Student: How does a small protein grip a surface that mixes greasy side chains with exposed strand edges, whose backbone needs hydrogen-bond partners? My target is an isocitrate lyase/phosphoenolpyruvate mutase family protein from Actinomycetes.

Target: MSDIAAQVLYEQFVELHRGPDTFIMPNAWDGPSALLFKEAGFKSIATSSAAFAATLGRIDGIHAVSRDTHLDHAALLTSVSGLPINGDFEDGYGATPEGVRATVDAAIARGLAGIGVEDTTGDPSNPIRDFDDAVRRIEAAAAAAHGRIVLTGRTDNFLWGISDIDDTIRRLSAYAEAGADVLFGHIIDLIKG

Starting minibinder: MSLPPMVFEVVKGKFQVEVEVELPDDGDEVTVEVPPLDDFDDDSETTTVIIRIKDGKLSVEIE

Here is the predicted structure of the unmutated complex.
Amino acid sequence: MSDIAAQVLYEQFVELHRGPDTFIMPNAWDGPSALLFKEAGFKSIATSSAAFAATLGRIDGIHAVSRDTHLDHAALLTSVSGLPINGDFEDGYGATPEGVRATVDAAIARGLAGIGVEDTTGDPSNPIRDFDDAVRRIEAAAAAAHGRIVLTGRTDNFLWGISDIDDTIRRLSAYAEAGADVLFGHIIDLIKG
Amino acid sequence: MSLPPMVFEVVKGKFQVEVEVELPDDGDEVTVEVPPLDDFDDDSETTTVIIRIKDGKLSVEIE
Repeated sequence: MSDIAAQVLYEQFVELHRGPDTFIMPNAWDGPSALLFKEAGFKSIATSSAAFAATLGRIDGIHAVSRDTHLDHAALLTSVSGLPINGDFEDGYGATPEGVRATVDAAIARGLAGIGVEDTTGDPSNPIRDFDDAVRRIEAAAAAAHGRIVLTGRTDNFLWGISDIDDTIRRLSAYAEAGADVLFGHIIDLIKG
Repeated sequence: MSLPPMVFEVVKGKFQVEVEVELPDDGDEVTVEVPPLDDFDDDSETTTVIIRIKDGKLSVEIE
């Protein structure tokens, strides 16, 4: 994908966020689903690591699909739909904050318009990353993302059954300060409940 | 029916939430109500997402 084409998609995605209206990103899992959503009138598409792993017959779990296979998947969705793609890139596919930054750089190079990074460890016995480490990872992601890709900072407390609204708010606030453009905490059930 | 559930992200400004819904049968619709994603001051309204299938075509309406 050319730098000009990628820049146009990024700018379209930014405008969706800056507009006064709520918008919807369906999770596509293959080319046909992306086409279906394009034809239905959606203005952007998200990947889902779990849904994509399932299409490959793999057991759901952190890094069930490699970073580069996920990038190829996201590039396919971009090519098929012509829409901005937001990538669900799990913990950022890096052992260190520098590794997370490298993942963001790779996503930009493949023409993704957005990328999400979550604070899960993928270990059920210790599922949520240390707060300071999670913040450093978002800081590194944001340093690469600045002006090039929309960064979502995500906390997974509630997905792991950790019903700690105060820690969730603290984490999301810190990720925003660290440079995340969008915040995602799975808190809708708490608001409705 | 064996279609997988539809998962989508609802986004407004800096806030994102995720919703999972079972797709309706052809000729039918499903409605999802999403509460305000921002401040508790009551200037915000719920967002209603209507997903329809008609003649095998998916469409979406946001109110």

Tutor: The starting binder pairs its first strand with the backbone of target Phe23, Met25 and Asn27, while its second strand meets target Leu183. All structures and outcomes here are computed predictions about the interface, not measurements. Each mutant builds on the template, the best design so far, and is compared with it.

Student: Is Phe15Leu/Glu18Asp/Leu58Val predicted to bind less well than the template?

Tutor: Yes, far less well, with no reliable bound arrangement. Binder Leu58 rests on target Leu36, Phe37 and Ala40, Glu18 lies against target Phe184, and Phe15 grazes the surface. All three shrink, so lost reach is a plausible cause.

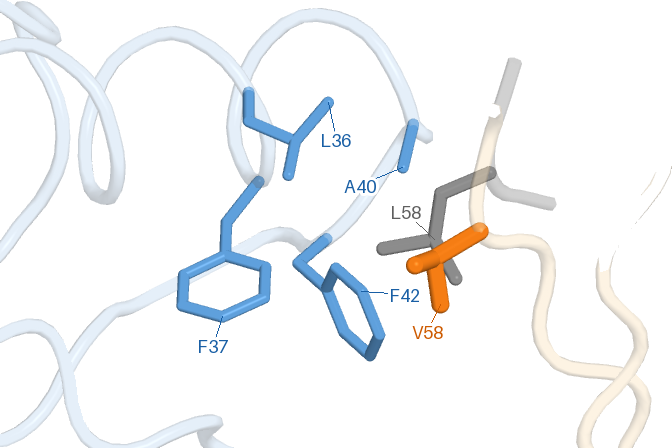
Leu58Val near target Leu36, Phe37, Ala40 and Phe42, with the old side chain gray, the new orange and the target blue. These views use one predicted model apiece and draw its polar contacts as dashes; some don't hold up in repeat predictions, and the text doesn't count them.

Student: So if I introduce Glu9Ser/Val11Ile/Leu37Tyr, does predicted binding go down?

Tutor: No, it goes up, and this becomes the template. Ser9 keeps its backbone bond to target Met25 but gives up glutamate's packing there and its hydrogen bond to Asn27. The longer Ile11 reaches target Met25 as well as Phe23. Tyr37, replacing an idle leucine, meets target Leu172 and Ile187 and hydrogen-bonds to the Gly185 backbone. The credit can't be divided.

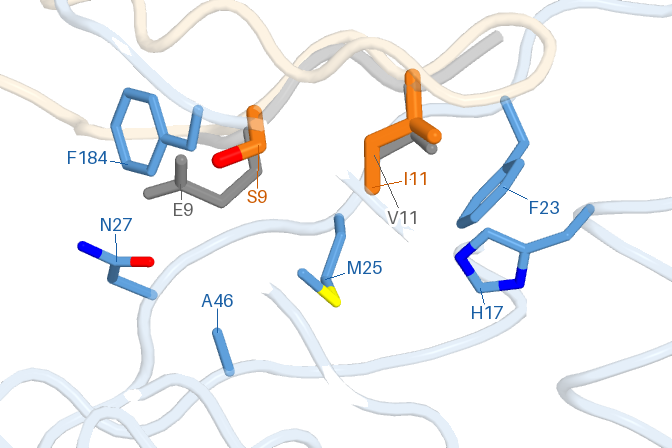
Val11Ile and Glu9Ser near target Phe23, Met25 and Asn27.

Student: Would Met6Ile/Ser9Ile be expected to bind less well?

Tutor: Yes, much less well. Binder residue 6 trades target Phe42 for Trp29 while keeping Phe37, and Ile9 adds packing on target Met25. Extra contact evidently guarantees nothing; these branched side chains may fit the first strand's surroundings poorly.

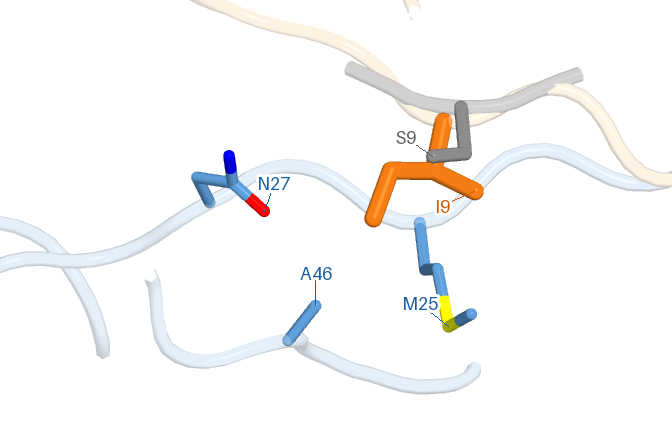
Ser9Ile near target Met25, Asn27 and Ala46.

Student: Up, down or flat: predicted binding after Met1Leu/Pro36Ile?

Tutor: Up, so both changes enter the template. Neither new residue holds a steady contact, Pro36 only brushed target Ile188, and binder Tyr37 loses its links to target Leu172 and Gly185. Removing proline may relax the third strand, but the contacts don't explain the gain.

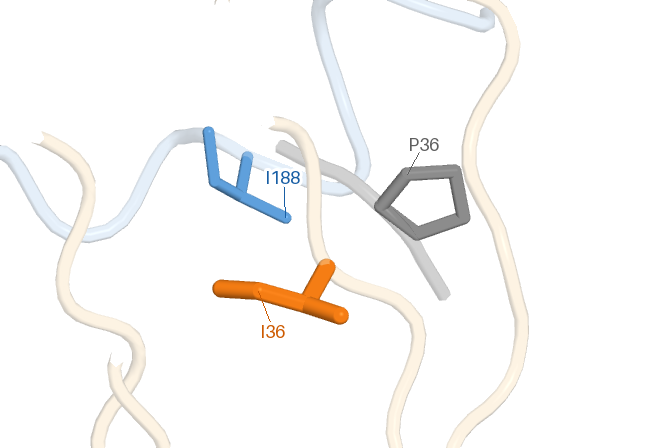
Pro36Ile near target Ile188.

Student: Does Ser9Val/Ser59Trp bind less well in the model?

Tutor: Yes, by a wide margin. Val9 keeps the backbone bond to target Met25, and Trp59, like the serine, only skims target Ala40. Again a branched residue at 9 accompanies a large loss, though the bulky tryptophan could be responsible.

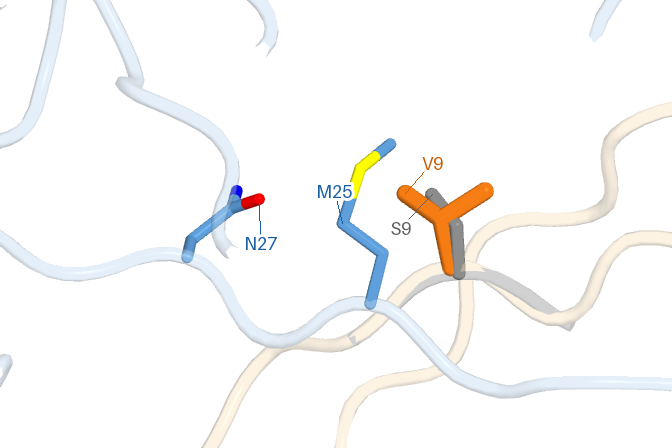
Ser9Val near target Met25 and Asn27.

Student: If I introduce Phe40Leu/Leu58Gln/Val60Ile, does expected binding fall?

Tutor: Yes, it drops. Binder Phe40 spans target Ile169, Leu172, Ser173 and Leu183, whereas leucine reaches only Leu172 and Ser173. Gln58 leaves target Ala40 for Ile24, and Ile60 moves from target Phe42 to Ile24. Less coverage and a polar amide among greasy neighbours could both hurt.

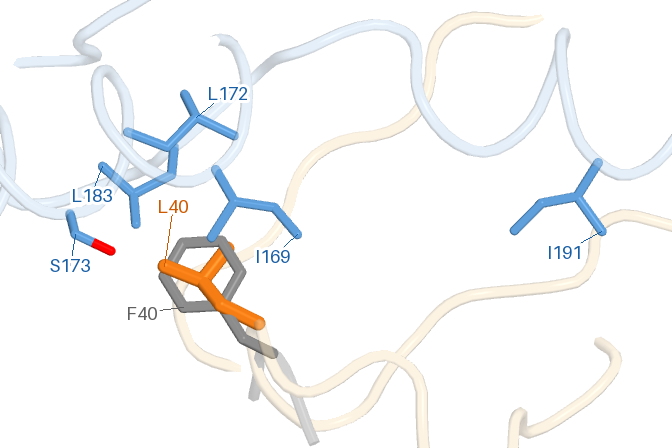
Phe40Leu near target Ile169, Leu172, Ser173 and Leu183.

Student: Would Pro4Lys/Lys14Pro/Asp43Thr weaken predicted binding?

Tutor: No, it would bind about as well, so the template stays. Binder positions 4 and 43 make no lasting contact either way. Pro14 loses lysine's packing on target Asp181 but keeps the backbone bond to Leu183, which may matter more.

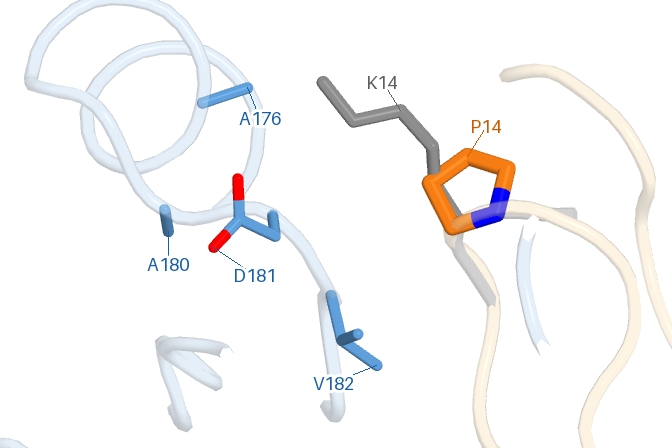
Lys14Pro near target Ala180, Asp181 and Val182.

Student: Which way does the prediction move after Ile11Val/Tyr37Asn?

Tutor: Down. Val11, a carbon shorter, keeps target Phe23 but loses Met25. Asn37 gives up tyrosine's faint touch on target Ile188, and binder Phe40 slips off target Ser173 and Leu183. Thinner hydrophobic packing is a likely cause.

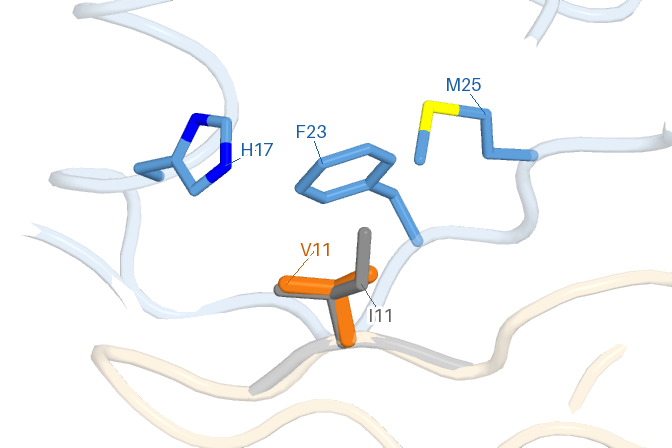
Ile11Val near target His17, Phe23 and Met25.

Student: Is Gln16Met/Ile36Leu/Leu58Phe a weaker predicted binder?

Tutor: Yes, far weaker, although each gains contact: Met16 with target Val182, Leu36 with target Thr22, and Phe58 with target Phe37. The ring may be too large for that spot, but the contacts don't reveal the problem.

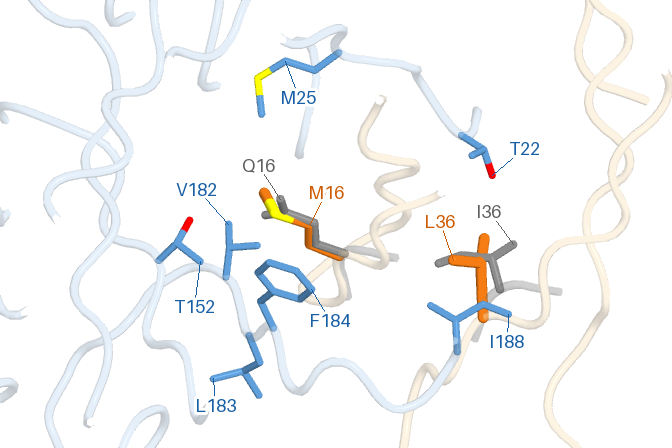
Gln16Met and Ile36Leu near target Thr22, Val182 and Phe184.

Student: So with Pro35Ser/Tyr37Pro, does modelled binding go down?

Tutor: No, it holds steady, and the template is unchanged. Binder residue 35 shifts its light touch from target Ile188 to Asp189, and Pro37 skims Ile188 as tyrosine did. The tyrosine seems dispensable here.

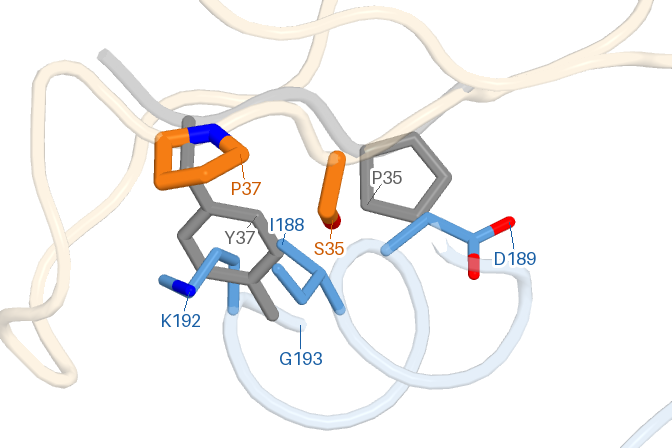
Tyr37Pro and Pro35Ser near target Ile188 and Asp189.

Student: Would Met6Leu/Asp39Val be predicted to bind less well?

Tutor: No, it would bind better, and it becomes the template. Leu6 keeps target Phe37 while releasing Phe42. Binder Asp39 had no steady partner, but valine settles against target Ile169, which should suit a hydrocarbon better than a carboxylate.

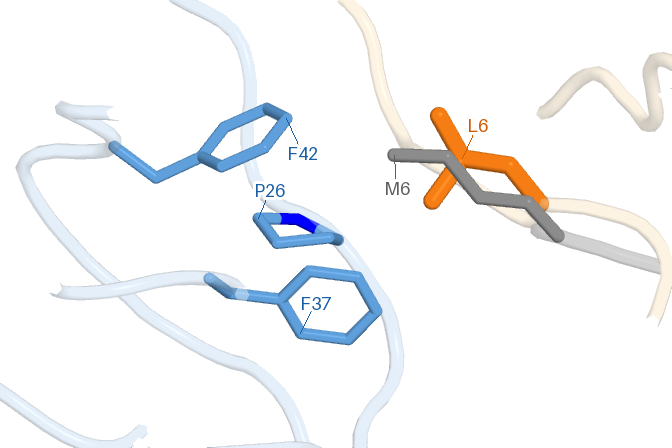
Met6Leu near target Pro26, Phe37 and Phe42.

Student: Up, down or flat in the model: Ile11Val/Val39Asp?

Tutor: Down. Both are reversions: binder residue 11 loses target Met25 and residue 39 loses target Ile169. That supports the value of these hydrophobic contacts without separating them.

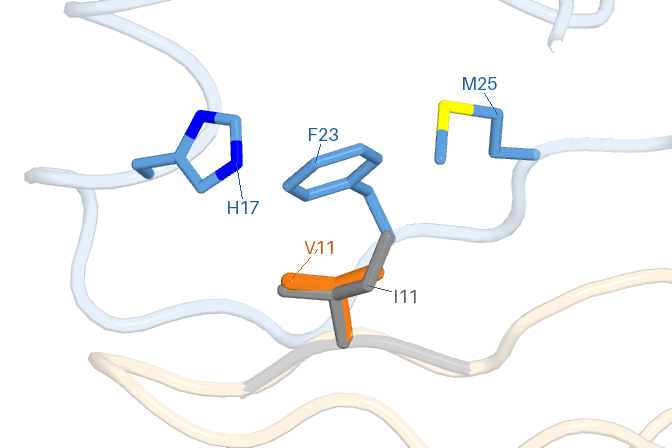
Ile11Val beside target Phe23 and Met25.

Student: Is Lys12Glu/Ile36Val expected to bind less well?

Tutor: No, about as well, so the template stays. Glu12 loosens lysine's packing on target Thr22, and Val36 loses a marginal touch there. Even a charge reversal is tolerated, suggesting these contacts are peripheral.

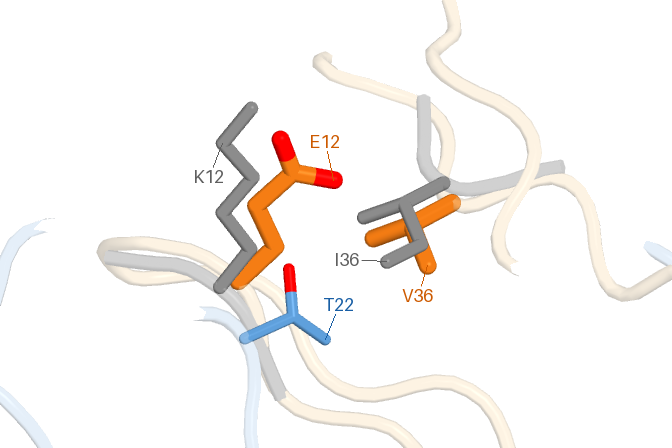
Lys12Glu and Ile36Val near target Thr22.

Student: If I introduce Lys12Met/Lys14Arg/Leu58Gln, does predicted binding fall?

Tutor: Yes, sharply. Met12 keeps target Thr22, and Arg14 adds packing on target Leu183 and a hydrogen bond to the Ala180 backbone. But Gln58 abandons target Leu36, Phe37 and Ala40 for Phe42, and neighbouring binder contacts rearrange. I suspect the lost leucine packing, though it isn't isolated.

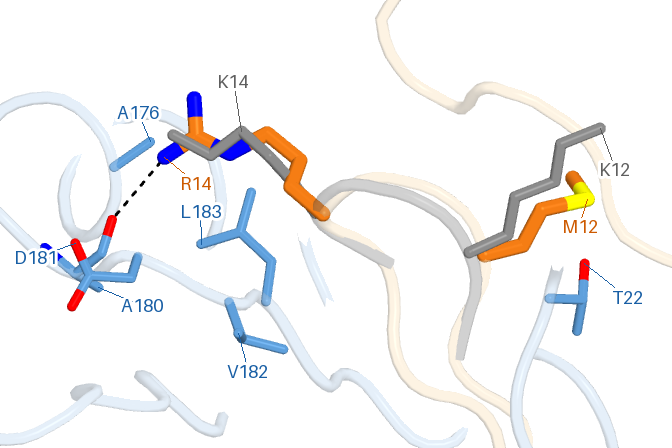
Lys14Arg and Lys12Met near target Thr22, Ala180 and Leu183.

Student: Would Val19Trp/Pro35Ala bind less well in the model?

Tutor: Yes, less well. Trp19 gains target Lys192, but Ala35 only grazes target Ile188, where proline sat snugly. Since an earlier mutant tolerated serine at 35, the tryptophan's bulk may be the larger problem.

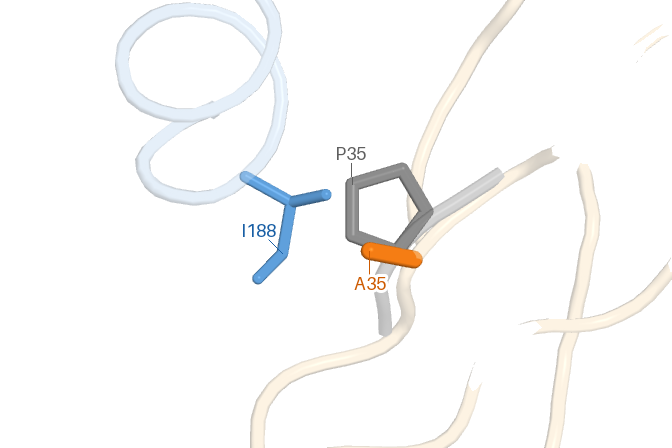
Pro35Ala near target Ile188.

Student: Where does predicted binding go after Lys14Phe/Val39Thr?

Tutor: Down. Phe14 keeps the backbone bond to target Leu183 and adds nothing. Thr39 is shaped like valine but carries a hydroxyl, and it loses target Ile169, suggesting that spot prefers a nonpolar partner.

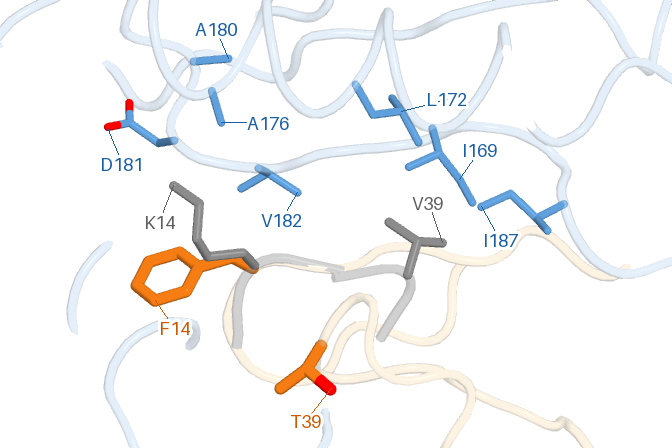
Lys14Phe and Val39Thr near target Ile169, Ala180 and Asp181.

Student: Is Phe15Tyr/Phe40Asp/Val60Ile predicted to bind less well?

Tutor: Yes, less well. Tyr15 stays on target Leu183, and Ile60 adds target Ile24 to Phe42. Asp40, however, loses the ring's hold on target Leu172, Ser173 and Leu183. A small charged group probably cannot cover that patch, although both mutants lacking Phe40 also carry Val60Ile.

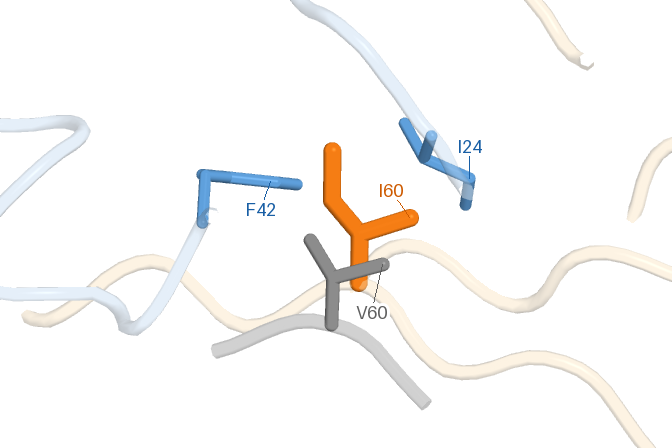
Val60Ile near target Ile24 and Phe42.

Student: Which design comes out best overall?

Tutor: The template carrying Met1Leu/Met6Leu/Glu9Ser/Val11Ile/Pro36Ile/Leu37Tyr/Asp39Val. It is predicted to bind far better than the start, with a confidently modelled interface.

Final binder: LSLPPLVFSVIKGKFQVEVEVELPDDGDEVTVEVPIYDVFDDDSETTTVIIRIKDGKLSVEIE

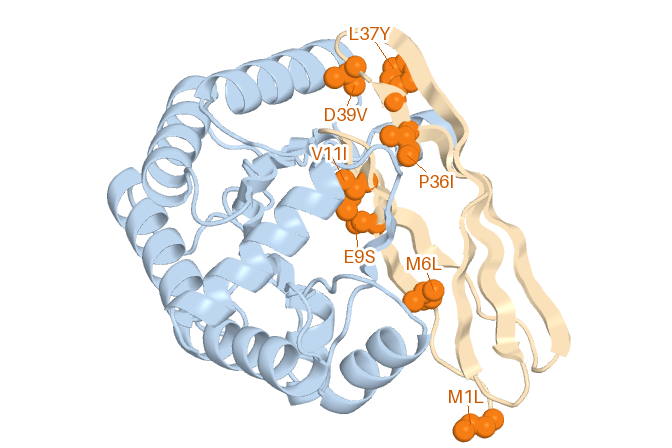
The final complex, with the target pale blue, the binder pale orange and the changed side chains as orange spheres.

Student: What does this target want from a binder?

Tutor: The predictions favor backbone pairing surrounded by well-fitted hydrophobic side chains. Binder residues 7, 9 and 11 pair with target Asn27, Met25 and Phe23, and residues 14 and 16 with target Leu183. Around them, the favored side chains are Ile11 across target Phe23 and Met25, Val39 on target Ile169, Phe40 over target Leu172, Ser173 and Leu183, and Leu58 against target Leu36, Phe37 and Ala40. Binder Leu6, Phe8 and Val60 extend that greasy face, while positions 4, 12 and 43 look permissive.

The predictions argue against branched residues in place of Ser9, polar ones at 39 or 40, smaller, larger or polar replacements for Leu58, and bulk added just to gain contact. Every mutant combines changes, so each single-position preference remains an inference.